# Shaping a minibinder for a YCII-related protein

The target is a bacterial YCII-related domain-containing protein, or possibly one domain of it. The site combines a strand near the end of its chain with neighbouring strand, helix and loop residues.

Target sequence: MHRKIKLIWDFRGPAASKTAEHHEKHLKEYIAIEKLTLDITGFQDINEMYSIAFMVVEEADMIAVRDALKPHRGEVYSDQ

Starting binder, 65 residues: MNEDDLSIEELLALIEEEVEAYGDDSIEKDGDIFIVKLPGKELVAWDKEGLRNAYKYIKEKRKQS

Predicted starting complex, target first:
Amino acid sequence: MHRKIKLIWDFRGPAASKTAEHHEKHLKEYIAIEKLTLDITGFQDINEMYSIAFMVVEEADMIAVRDALKPHRGEVYSDQ
Amino acid sequence: MNEDDLSIEELLALIEEEVEAYGDDSIEKDGDIFIVKLPGKELVAWDKEGLRNAYKYIKEKRKQS
Repeated sequence: MHRKIKLIWDFRGPAASKTAEHHEKHLKEYIAIEKLTLDITGFQDINEMYSIAFMVVEEADMIAVRDALKPHRGEVYSDQ
Repeated sequence: MNEDDLSIEELLALIEEEVEAYGDDSIEKDGDIFIVKLPGKELVAWDKEGLRNAYKYIKEKRKQS
């Protein structure tokens, strides 16, 4: 059984929301270029000075994506 | 205490102490990554910064309980 990993980027400051939104766009482009099997991305405003962007990868792809895109942290992803 | 000055081993010990309240076997090592098993969430860390972030998350979660 292969775990899915949610890779997360944290953005802080007055431009956090816009930066997170732009980063998600880059994540979608990366998925398409690298032909990854999972197309699960998003961004979320936590508060006015803090937002995140994220993508979900198969565990087998995690190291390559980590090295290429430098996410800040990860979580095991459950689609329920 | 300043988490920026801690070694990986010290960070793991702090995390283990905090998750002890959630049960045994809350940290899994899988090659070069660590999986920290919390109620409803499993954190993945692959370096010292990742472990610092996991520790901060656990401390913040405890303050909200």

At the start, the binder's third strand pairs with the backbone of target G74 and V76, and the following loop lies by target L7, M62 and R66. All structures and binding effects here are computed, and none is measured. Each mutant is made from, and compared with, the best design so far, called the current lead.

## 1. What do E42R and V44S do?

In the binder's third strand, E42 pairs with target V76, while V44 pairs with target G74 and rests against I5, E75 and V76. The mutant is a far poorer predicted binder, so the starting design stays. No reliable pose emerges. Serine may weaken both the strand and its nonpolar packing, but neither substitution is tested alone.

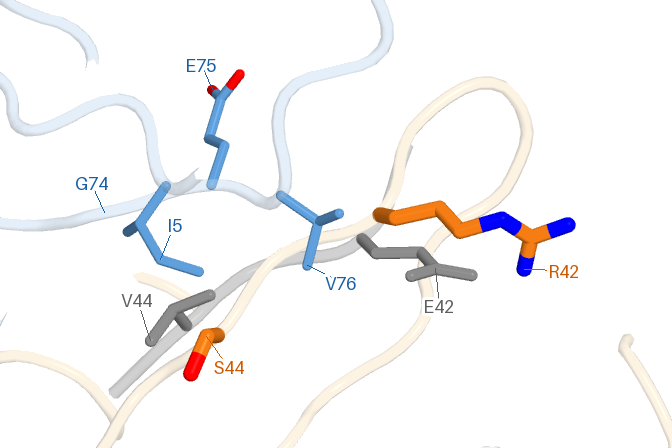
V44S and E42R laid onto the earlier pose, with old side chains gray, new ones orange, and target I5, G74, E75 and V76 blue. Here and below, any dashes link polar atoms that lie close in one sampled model; the description keeps to bonds found in a majority of the models.

## 2. How does G50S fare?

G50, in the binder's second helix, has no steady target contact. The mutant is a better predicted binder and becomes the current lead. S50 only grazes target H72 and R73, but binder N53 now packs against both, and binder Y57 against R73. Binder E28 and I35 lose contacts with target R3, as does binder W46 with target M62. Replacing flexible glycine may steady the helix against the target.

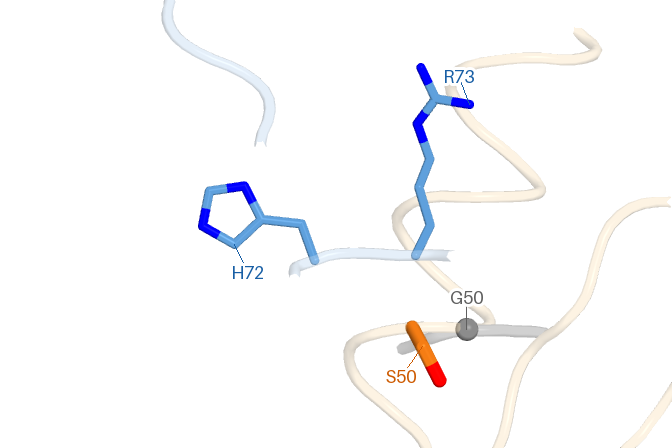
G50S beside target H72 and R73.

## 3. What follows from V44L and S50T?

Binder V44 sits against target I5 and G74 through V76, while S50 brushes target H72 and R73. This is a poorer predicted binder and is dropped. Both new residues keep those contacts, but binder K41 and L43 stop packing against target E75, and target R3 trades its salt bridge from binder D30 to E28. The added bulk may shift the sheet.

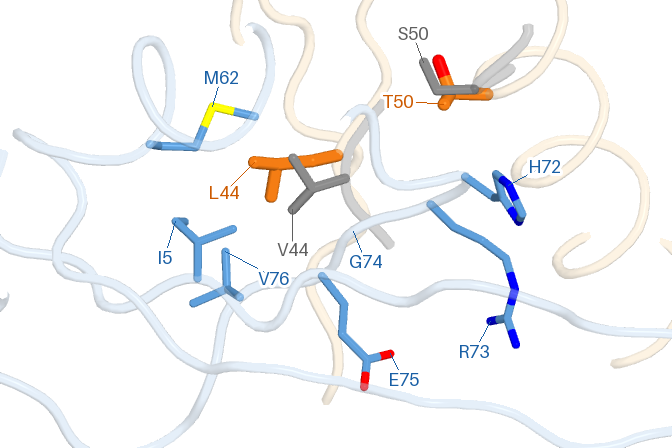
V44L and S50T with target I5, M62 and H72 through V76.

## 4. What does E16D do?

E16, in the binder's first helix, makes no lasting target contact. Predicted binding is about the same, and the current lead stays. D16 makes none either, so shortening this acidic side chain probably matters little.

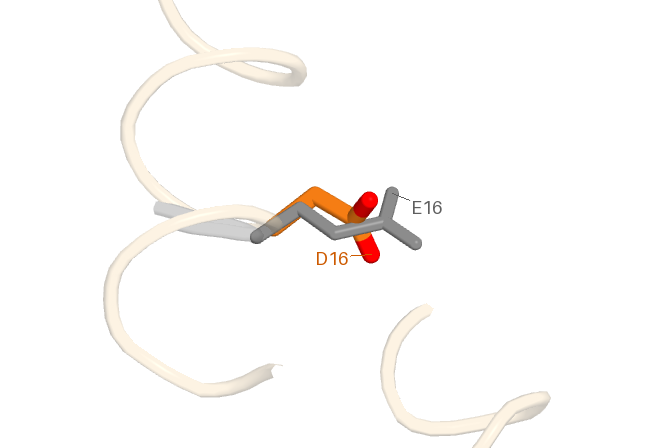
E16D, with no target residue near enough to draw.

## 5. How do I33Y, E49T and N53S fare?

I33, in the binder's second strand, touches target M62. In its second helix, E49 grazes target H72, while N53 hydrogen-bonds to the H72 backbone and packs against H72 and R73. The result is a better predicted binder, and all three substitutions carry forward.

Y33 lies against target E59, M62 and I63 and hydrogen-bonds to E59. T49 still grazes H72, and S53 and S50 meet R73. Binder E28 regains its salt bridge with target R3, though binder L43, V44 and Y57 lose some packing. Tyrosine's ring and hydroxyl plausibly suit this partly nonpolar, partly acidic helix, but the credit belongs to the set.

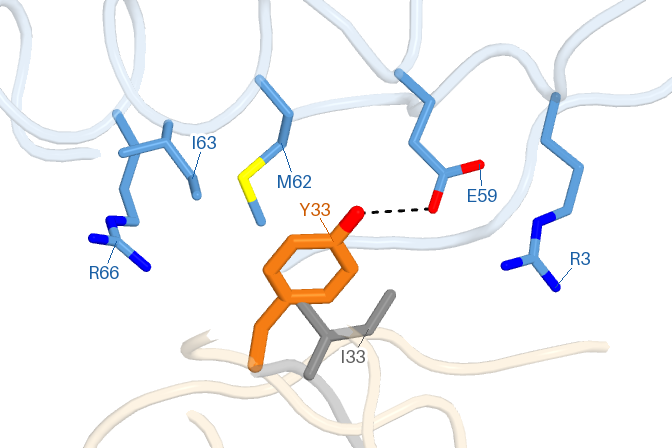
I33Y with target R3, E59, M62, I63 and R66.

## 6. What happens with W46H?

Binder loop residue W46 nestles among target L7, M62, R66 and P71 through G74. The substitution gives a far poorer predicted binder and is discarded. H46 keeps M62 and R66, adding a backbone hydrogen bond to R66, but loses the rest. The smaller, more polar ring probably cannot fill the space, and new packing elsewhere does not compensate.

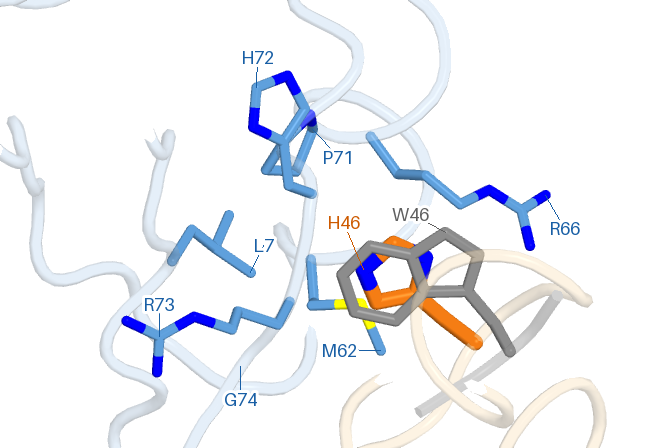
W46H among target L7, M62, R66 and P71 through G74.

## 7. What comes of E28I, E42I and L43K?

E28, in the binder's first strand, forms a salt bridge with target R3. Binder E42 pairs with target V76, and binder L43 skims target G74 and E75. The mutant is a much poorer predicted binder, so the current lead holds. I28 loses R3, while I42 preserves the pairing. K43 forms a salt bridge with E75 but sits near positive target R73. That repulsion and the lost R3 bridge may both contribute.

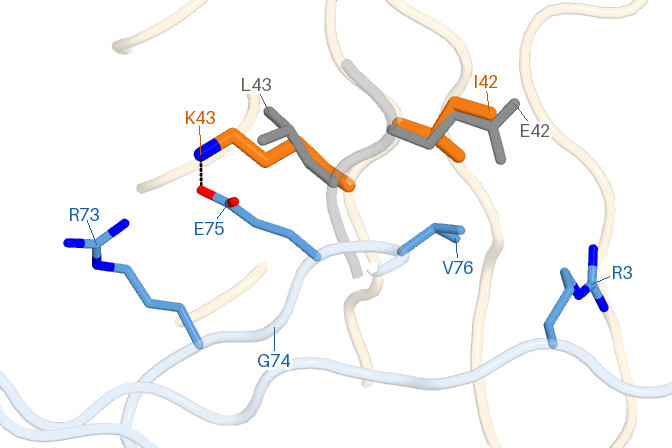
E42I and L43K with target R3 and R73 through V76.

## 8. What do K41A and S53Y do?

K41, in the binder's third strand, forms a salt bridge with target E75, and binder S53 touches target R73. Predicted binding hardly changes, and neither substitution is kept. A41 loses E75, while Y53 packs against R73 and hydrogen-bonds to it. The loss and gain may cancel, or both may be minor.

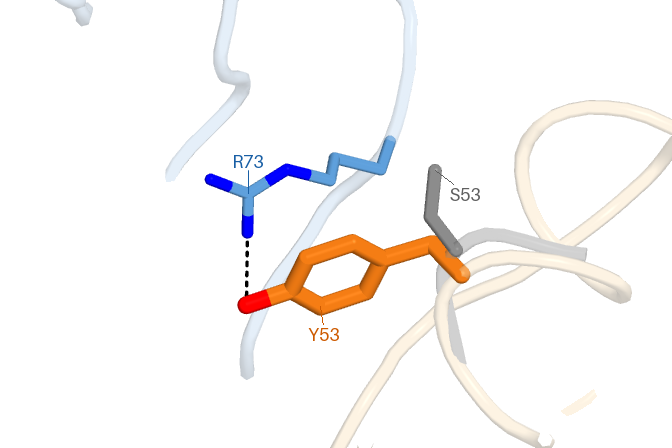
S53Y beside target R73.

## 9. How do I35V, L43E and D47E fare?

In the binder, second-strand I35 rests on target V76, L43 skims target G74 and E75, and loop residue D47 has no steady contact. This far poorer predicted binder is set aside. It has no dependable pose from which to read contacts. E43 might repel target E75, but the other substitutions could also be responsible.

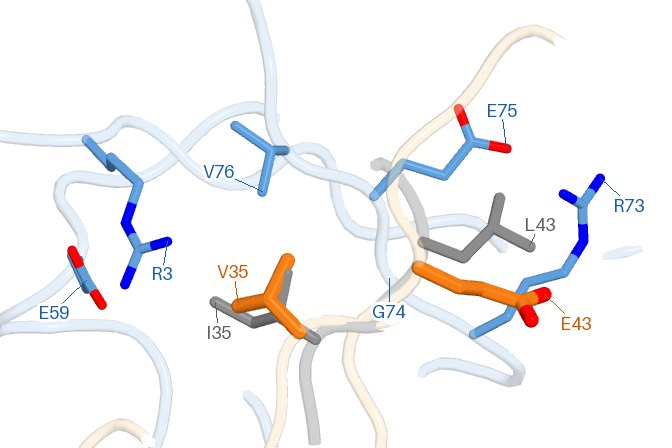
I35V and L43E laid onto the earlier pose, with target R3, E59 and R73 through V76.

## 10. What happens with L43W and V44Y?

Binder L43 lightly touches the target strand, while V44 pairs with target G74 and packs against I5 and E75. The mutant is a far poorer predicted binder and is dropped. Its placement is uncertain. Adjacent large aromatic residues may crowd the paired strands or disturb the binder's fold.

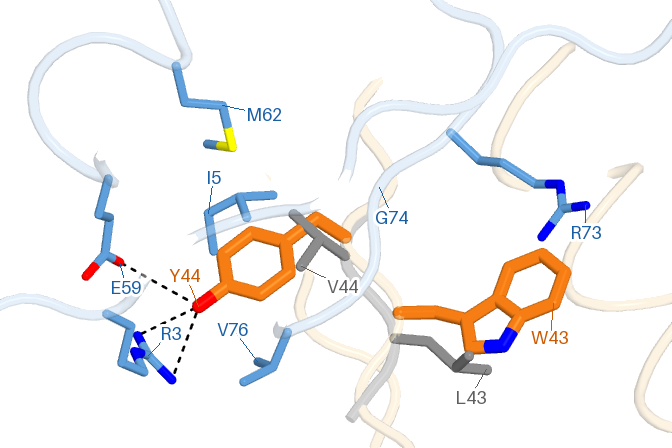
V44Y and L43W laid onto the earlier pose, with target R3, I5, E59, M62, R73, G74 and V76.

## 11. What does E28P do?

Binder E28 pairs its charge with target R3. Proline makes a poorer predicted binder, and glutamate stays. P28 has no steady contact and binder K41 stops packing against target E75, although binder D32 gains a backbone hydrogen bond to target R66. Mutant 2 improves despite losing the same salt bridge, so proline's poor fit in strands may share the blame.

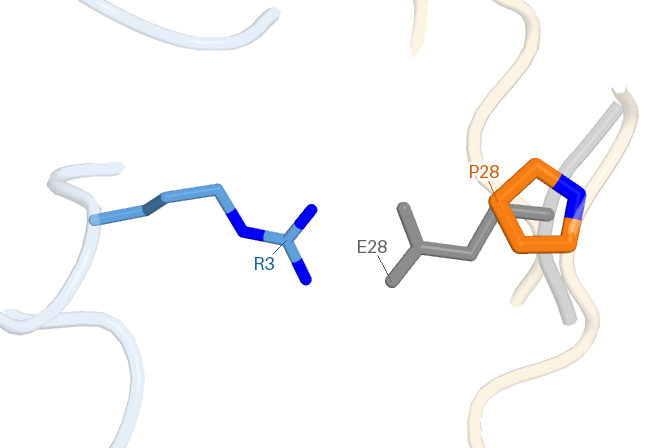
E28P beside target R3.

## 12. What follows from E28D and W46Y?

Binder E28 reaches target R3, and W46 spans target L7, M62, R66 and P71 through G74. The pair yields a poorer predicted binder and is not kept. The shorter D28 loses R3. Y46 still packs against L7, R66 and R73 and adds hydrogen bonds, including to the P71 and R73 backbone, but covers less of the site. Lost reach at either position could explain the result.

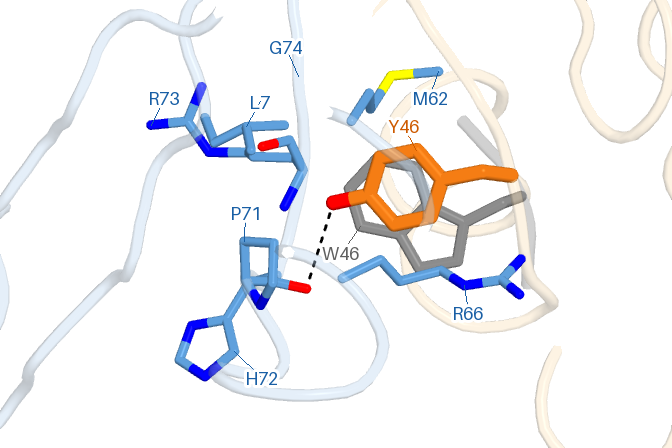
W46Y among target L7, M62, R66 and P71 through G74.

## 13. How does E42Q fare?

Binder E42 lies against target V76, their backbones hydrogen-bonded. The mutant is a comparable predicted binder, leaving the current lead in place. Q42 keeps both interactions, suggesting that the negative charge is dispensable.

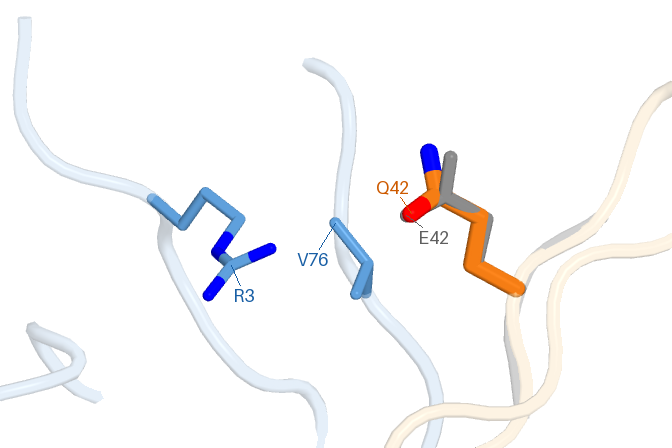
E42Q with target R3 and V76.

## 14. What comes of E3I and V36I?

Neither E3, in the binder's opening loop, nor V36, in its second strand, steadily touches the target. The mutant is a better predicted binder and becomes the current lead. Neither isoleucine makes steady contact either, so the contacts do not explain the gain. An effect on the binder's own fold is possible.

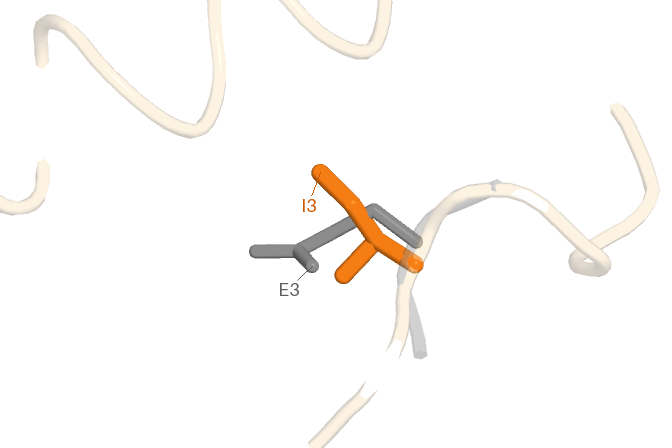
E3I, with no target residue near enough to draw.

## 15. What do I35N, S50E and S53A do?

Binder I35 rests on target V76, and both serines touch target R73. This much poorer predicted binder is discarded. N35 now hydrogen-bonds to target R3, E50 forms a salt bridge with target R66, and A53 keeps R73. Binder Y33 and E42 also engage R3, but Y33 leaves target I63, and binder E28 and D32 lose their bridges to R3 and R66. The new polar contacts may merely displace existing ones while costing nonpolar packing.

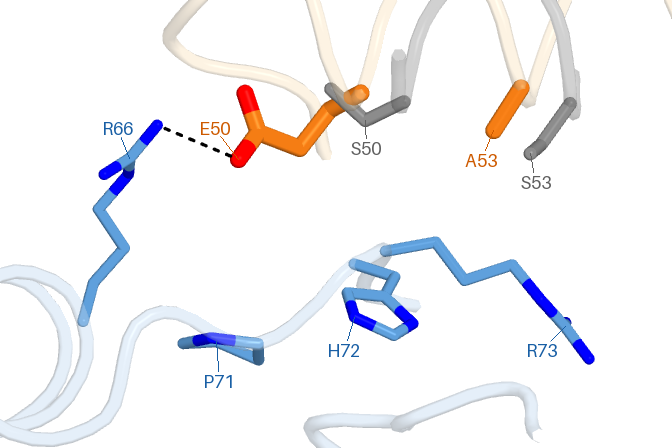
S50E and S53A with target R66, P71, H72 and R73.

## 16. What happens with L43K alone?

Binder L43 only brushes target G74 and E75. The mutant is a far poorer predicted binder, and leucine stays. No trustworthy pose is found. Lysine may be repelled by target R73, as mutant 7 suggests, or leucine may support the binder's own fold.

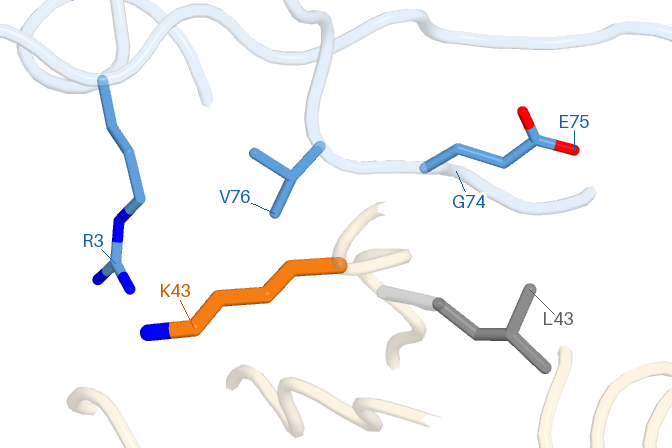
L43K laid onto the earlier pose, with target R3, G74, E75 and V76.

## The final design

Mutant 14 is the best overall, carrying E3I, I33Y, V36I, E49T, G50S and N53S. It is a far better predicted binder than the start, with a confidently modelled interface.

Final sequence: MNIDDLSIEELLALIEEEVEAYGDDSIEKDGDYFIIKLPGKELVAWDKTSLRSAYKYIKEKRKQS

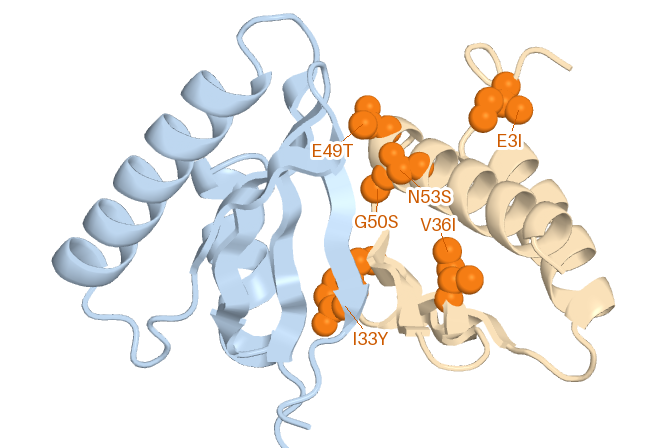
The final complex, with the target pale blue, the binder pale orange, and side chains that differ from the start as orange spheres.

## What this target wants

The predictions favor a binder strand paired with target G74 and V76, with compact valine at 44 and leucine at 43. Position 42 accepts glutamate or glutamine. Tryptophan at 46 gives broad coverage between target L7, M62, R66 and P71 through G74.

Around this core, the favored binder has tyrosine at 33 against target E59, M62 and I63, isoleucine at 35 against target V76, and small polar residues at 49, 50 and 53 beside target H72 and R73. Binder E28, D30 and D32 offer negative charge to target R3 and R66.

The predictions disfavor histidine at 46, lysine at 43 and proline at 28. Combined substitutions also caution, less directly, against replacing V44, putting glutamate or tryptophan at 43, or trading nonpolar packing for extra polar contacts.